The target is a bacterial HNH nuclease domain-containing protein.

Target sequence: MQLETWIDYREENWEEGYKIGLSNYGQVRSYNKNPKGNIIKGGHINGYITVNIKLAGGKRRNFYLHKLLAKAFLKAGENEKAVLHLNHDKTDNRITNLKWATHKERYAHQKTSPLDIKRRTSGERHYTKLSYAEAKVLKKKLLDPNRRTRLKVLAKQFGVSEMQLHRIKTGENWGDLQV

Starting binder: MSDEEREERRARLEALAAAFDGDAPSAEELGRVLDRVKARLAARGLDPESVDEAALIDLLSYALREYRDAGSDEERRAVLEEYEEIMEEEARGE

Structure prediction before any mutation:
């Protein structure tokens, strides 16, 4: 078990004199109220943890915590511009779970995630097989409480599986398509 | 490419871009990415009609995850350029 290590971290365009504390276990502390630091929770964007930072010009911006941690604790190699979560948990920001990588390596890594494997092994995805027009008609039918057509018949009519119909109905697939 | 195929491509790209809530290029811009990849493959002797476009569009979904996470317009362009190379490699069979 590794002891928790803290590094003070700042970037040049941040508010004058402003820094945060970063730990090898993925924690963040602010020194605004307490020179010893107060742990801050951060926000979430795209499933990643973020930290809101005031810039020199007075604007505030969200920064991805995993990227700040990788810059603070890890050394990027040649053309390594992405940071991976090795276990595919976007909230697990322990340094032992982070790695600098090329875009090609990140692409390969994403294909090993359980969610991506599940989607690929369940058959073709709706946006690669159903047209937008077909998906709109199908979703409207699936959400109609007065529908008389059986799901098995709809699946055959649209050339999809009943599992794919379920994913459309639940919003797992085509969730942002409004009908 | 037939009119039916062109319309189907546009619909797929619109759906893909919509999945990223406006943090993606337009369907038209994504179509140009696909056209550039196919043109470069054709220049190397591959029949453009043999290219599995659905596979390329699926690969675009990975590109767009990095695109939305990029911190600048310069980084966004670099992601798309890197993925055009990855698409070419995948289309050639690695």
């Amino acid at each position: 078990m590794q002891l928790e290590t803290w590094i003070d971290y700042r970037e040049e365009n941040w508010e004058e004199g402003y820094k945060i504390g970063l730990s090898n276990y993925g924690q963040v502390r602010s020194y605004n109220k307490n020179p010893k630091g107060n742990i801050i929770k951060g926000g979430h964007i795209n499933g990643y943890i973020t930290v809101n930072i005031k810039l020199a010009g007075g604007k505030r911006r969200n920064f991805y915590l995993h990227k700040l941690l990788a810059k603070a604790f890890l050394k990027a190699g040649e053309n390594e511009k992405a940071v991976l979560h090795l276990n595919h948990d976007k909230t697990d920001n322990r340094i032992t779970n982070l790695k600098w990588a090329t875009h090609k390596e990140r692409y390969a890594h994403q294909k090993t995630s359980p969610l991506d494997i599940k989607r690929r092994t369940s058959g073709e995805r709706h946006y690669t097989k159903l047209s937008y027009a077909e998906a709109k008609v199908l979703k409207k039918k699936l959400l109609d409480p007065n529908r008389r057509t059986r799901l098995k018949v709809l699946a055959k009519q649209f050339g999809v599986s009943e599992m794919q119909l379920h994913r459309i109905k639940t919003g797992e697939n085509w969730g942002d398509l409004q009908v | 490419m037939s009119d039916e195929e062109r319309e189907e491509r546009r619909a797929r790209l619109e759906a893909l871009a919509a999945a990223f809530d406006g943090d993606a290029p337009s369907a038209e811009e994504l179509g140009r990415v696909l056209d550039r990849v196919k043109a470069r493959l054709a220049a190397r002797g591959l029949d453009p009609e043999s290219v599995d476009e659905a596979a390329l569009i699926d690969l675009l979904s990975y590109a767009l995850r990095e695109y939305r996470d990029a911190g600048s317009d310069e980084e966004r362009r670099a992601v798309l350029e890197e993925y055009e190379e990855i698409m070419e490699e995948e289309a050639r069979g690695e």

All structures and binding outcomes here were computed, and none was measured in an experiment.

The first mutant, R12P/A54I/D69L, ranked far lower than the starting design and could not be placed reliably on the target. On binder helix 3, D69 had made a salt bridge with target R106 and a backbone hydrogen bond with K67, while the other two positions only grazed the surface. Leucine cannot pair with arginine, and proline may have disrupted helix 1, but the effects could not be separated.

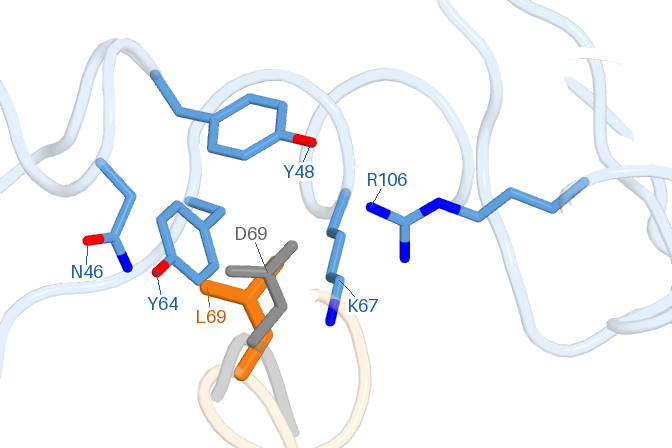
D69L, with the old side chain in gray, the new one in orange, and target residues including K67 and R106 in blue. Here and below, any dashes link polar atoms that lie close in one sampled model; a bond that most other predictions lack is treated as absent in the text.

A15E/E90D was predicted to weaken binding greatly and gave no dependable model of the complex. A15, on binder helix 1, had rested against target W174, while E90 on helix 4 brushed target Y107 and K111. A larger, charged residue may have fitted poorly beside the tryptophan, although E90D could also have contributed.

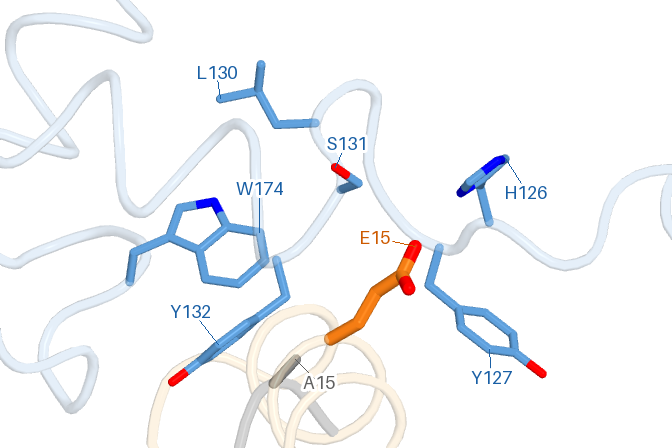
A15E near target Y127, Y132 and W174.

L59M, on helix 3, was a better predicted binder and became the incumbent, the design on which subsequent mutants were built. Methionine lay against target Y107 as leucine had, while binder I86 gained contact with target H103, and binder E90 with Y107. The more flexible side chain may have helped helix 4 settle alongside.

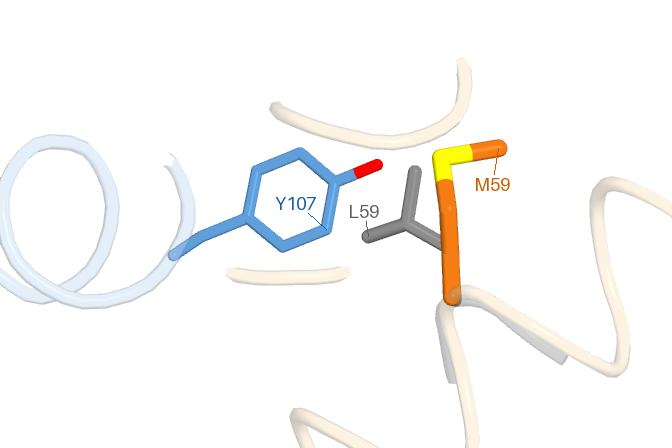
L59M beside target Y107.

S61Q/R65E ranked about level with the incumbent and was not kept. On helix 3, Q61 reached target K129. Binder R65 had sat near the similarly charged target R119, whereas E65 formed salt bridges with target K90 and R106 and hydrogen bonds with N46 and Y48. However, the binder shifted and its Y62 lost contact with target D116 and R119, perhaps cancelling those gains.

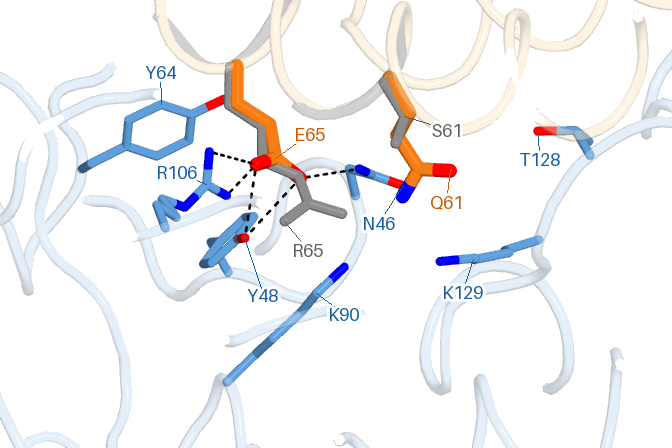
S61Q/R65E with target N46, Y48, K90, R106 and K129.

D21N/I57L/E66D was predicted to strengthen binding and was carried forward. Neither loop position 21 nor helix 3 position 57 consistently touched the target, and the shorter D66 retained glutamate's hydrogen bond to target H103 and salt bridge with R106. The binder moved, bringing its V79 against H103 as its I86 withdrew. These contacts offered no clear explanation for the gain.

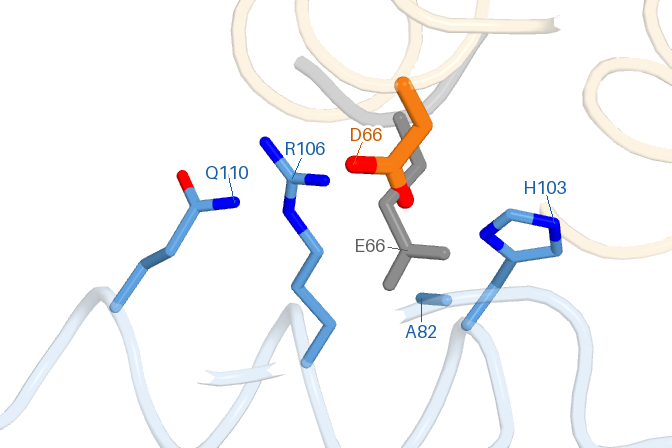
E66D with target H103, R106 and Q110.

E82S was predicted to be very harmful, leaving the binding arrangement uncertain. On binder helix 4, E82 had leaned against target H103. Serine was probably too short to cover the histidine ring, a reminder that glutamate offers packing surface as well as charge.

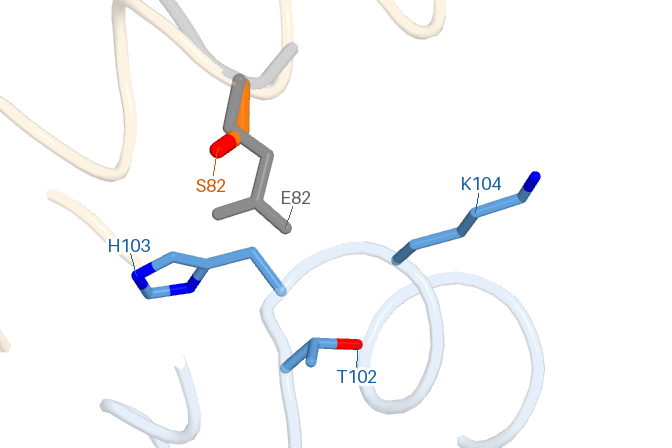
E82S near target T102, H103 and K104.

E4G/D52E/D58S ranked far lower, with no trustworthy placement. Binder E4 on helix 1 had only skimmed target K140, D58 on helix 3 had grazed target R120, and loop residue D52 had no lasting contact. Such sparse contacts explained little, though losing negative charge near basic residues or loosening a helix with glycine may have mattered.

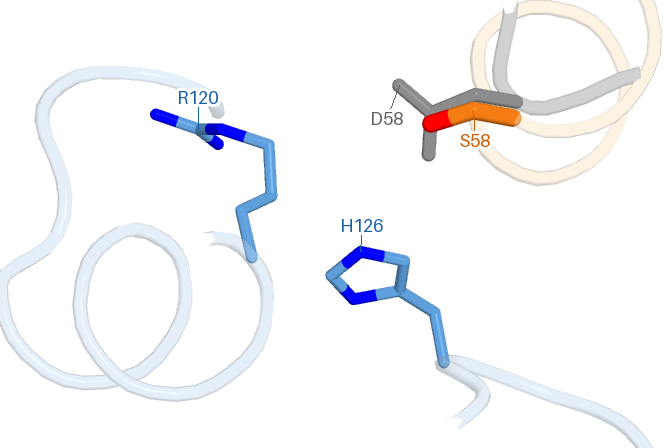
D58S near target R120 and H126.

R12K/S61Q was expected to be a stronger binder and became the incumbent. Position 12, on helix 1, gave up its contact with target E134, and position 61 left target Y127 for a glancing contact with R119. As the binder repositioned, its E75 formed a salt bridge with target K67. The benefit may therefore have been indirect, and neither mutation could be credited alone.

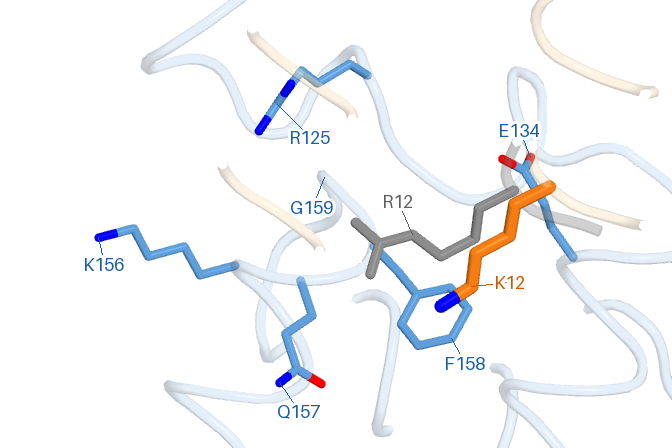
R12K with target R125 and E134.

M59V/R65E/D66E, all on helix 3, ranked higher and took over as the incumbent. Valine preserved the packing against target Y107. Binder R65 had bonded to target Q110 and D116 but lay near the positive R119. In the shifted complex, E65 instead formed salt bridges with target K90 and R106, hydrogen bonds with N46 and Y48, and a backbone hydrogen bond with Y64. The restored E66 paired with target K67 as well as R106. Two long acidic side chains plausibly suited this basic patch, although R65E had brought no net gain in S61Q/R65E, so any benefit seemed to depend on context.

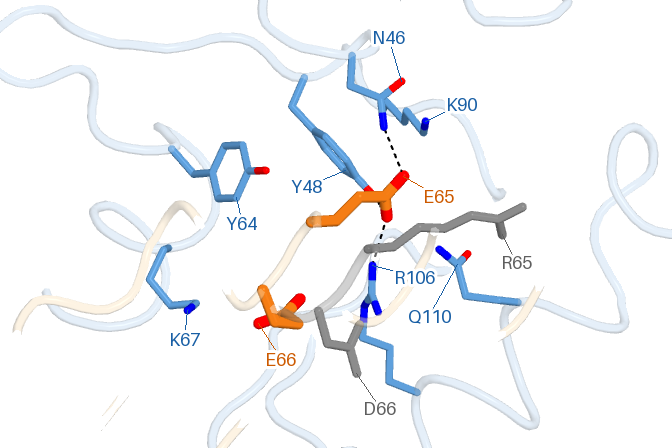
R65E/D66E among target N46, Y48, K67, K90 and R106.

A55Q/D58R/E82D was a much poorer predicted binder. In the incumbent, D58 formed salt bridges with target R119 and R125; arginine removed both and put a positive charge near R119. The shortened binder D82 scarcely reached target H103, and Q55 on helix 3 only brushed target Y107. Both repulsion and lost packing were plausible causes.

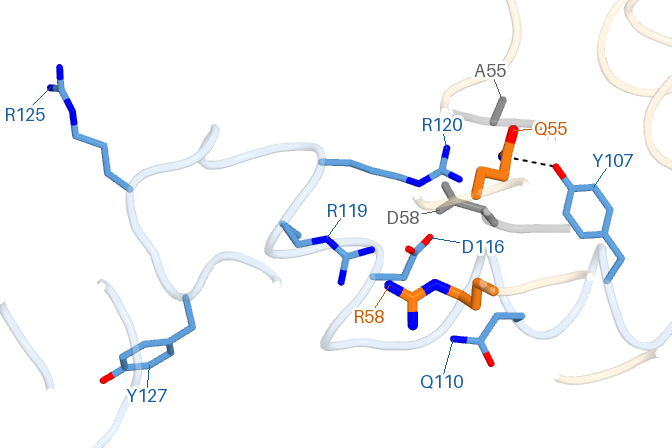
A55Q/D58R with target Y107, R119 and R125.

E53D/E66N was predicted to weaken binding sharply. Position 53, on helix 3, had no persistent target contact in either form. Neutral N66 could hydrogen-bond to target R106, but lost the salt bridges with K67 and R106 and the packing against H103. The binder also shifted, separating its D58 from target R119. Since both aspartate and glutamate had served at position 66, the missing charge was a likely cause.

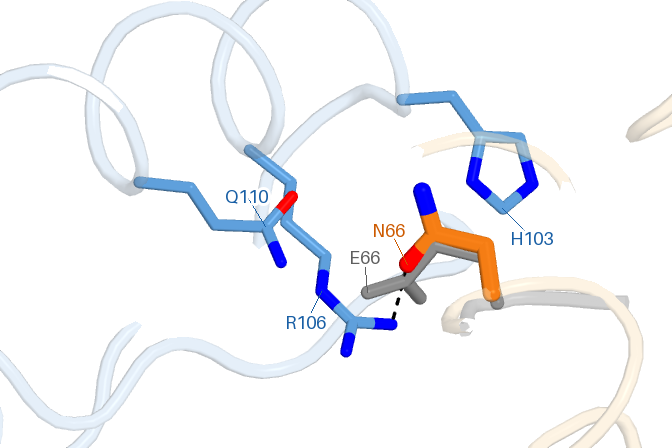
E66N beside target H103, R106 and Q110.

R68N ranked lower than the incumbent. From binder helix 3, arginine had stretched across target I45 and Y64 and hydrogen-bonded to the backbone of N62. Asparagine offered only a hydrogen bond to Y64, suggesting that this site rewarded arginine's reach and long hydrocarbon stem.

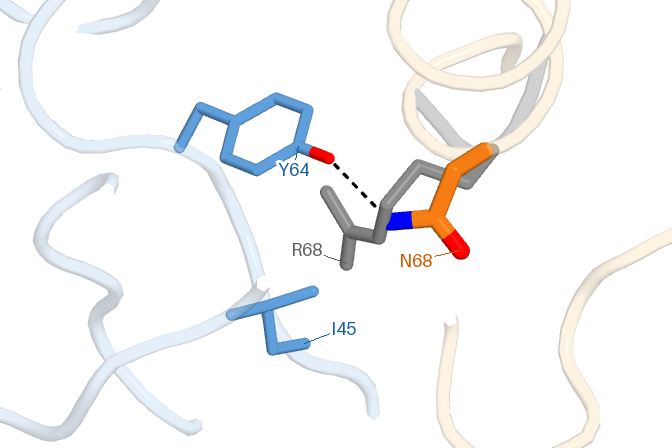
R68N with target I45 and Y64.

A15M/E66F was expected to be a far weaker binder. Binder A15 no longer had a stable target contact, and methionine there reached target Y127, T128, K129 and L130. F66 still lay against target R106 but could form no salt bridge with it or with K67, and the binder moved. As with E66N, losing the acid probably hurt, and the added packing on helix 1 did not compensate.

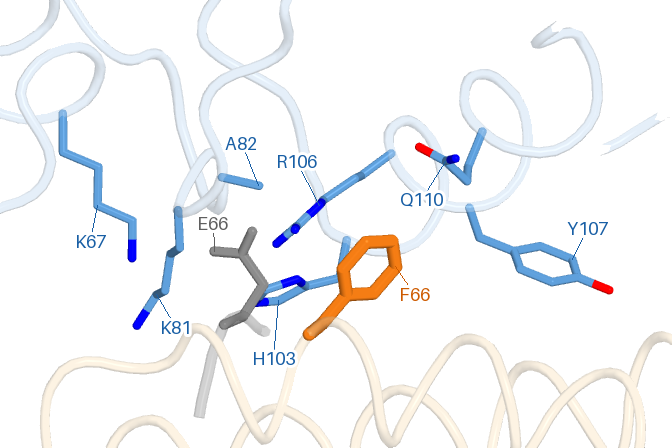
E66F among target K67, H103 and R106.

Y62S/E82P was predicted to be severely harmful and yielded no reliable complex. On binder helix 3, Y62 had nestled against target Y107 and Q110 and hydrogen-bonded to D116 and R119, a span that serine could hardly cover. Proline at 82 may also have distorted helix 4 where it met target H103, so either mutation could have been responsible.

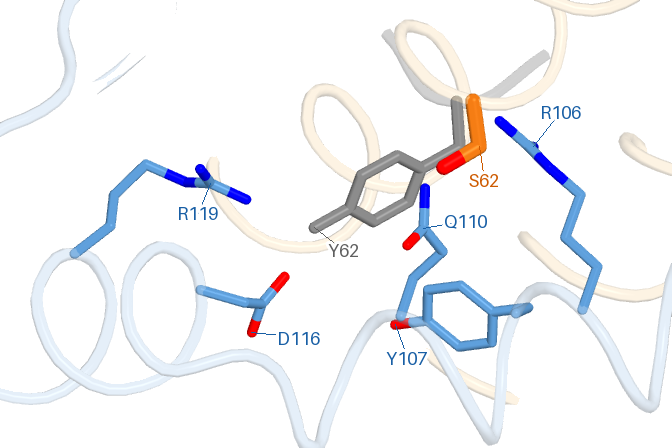
Y62S with target Y107, Q110, D116 and R119.

A54D/Y62A ranked far lower. On helix 3, position 54 lost its faint contacts with target R125 and Y127. Of tyrosine's partners, A62 kept only target Y107, and in the shifted complex binder E65 lost its hydrogen bonds to target N46 and Y48. This again suggested that Y62 anchored the helix, although it was never mutated alone.

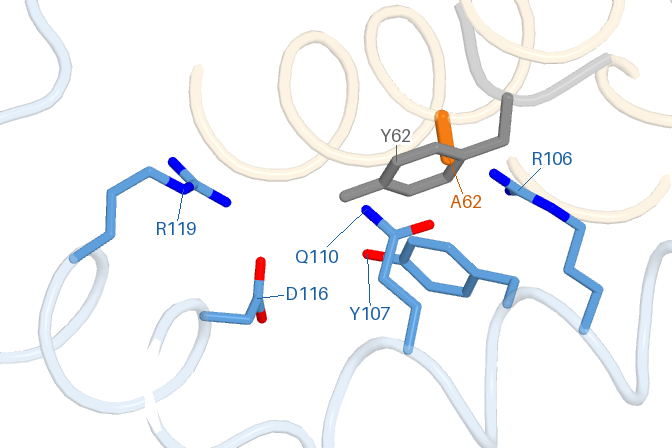
Y62A with target R106, Y107, Q110, D116 and R119.

The best design overall was the incumbent established by M59V/R65E/D66E. It differed from the start by R12K/D21N/I57L/L59V/S61Q/R65E, ranked far higher than it, and had a confidently predicted interface.

Final binder: MSDEEREERRAKLEALAAAFNGDAPSAEELGRVLDRVKARLAARGLDPESVDEAALLDVLQYALEEYRDAGSDEERRAVLEEYEEIMEEEARGE

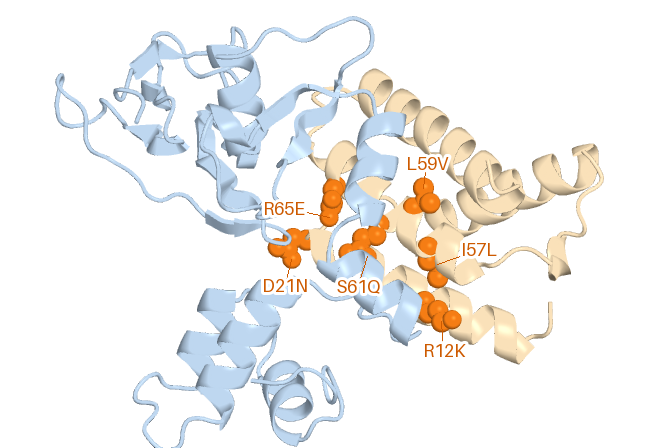
The whole final complex, with the target in pale blue, the binder in pale orange, and side chains that differ from the start as orange spheres.

The predictions favored a binder whose helices 3 and 4 presented acids to the target's basic residues: D58 to R119 and R125, E65 to K90 and R106, E66 to K67 and R106, D69 to K67, E89 to K104, and E90 to K111 and R120. Among these charges, they favored tyrosine at binder position 62 for both packing and hydrogen bonding, a hydrophobic residue at 59 against target Y107, and a long arginine at 68 across target I45 and Y64. Binder E82, Y83 and I86 supplied the cover for target H103. The changes to avoid were shortening binder residue 68 or 82 and, on the less direct evidence of combined mutations, shrinking Y62 or removing the negative charge at 58, 66 or 69.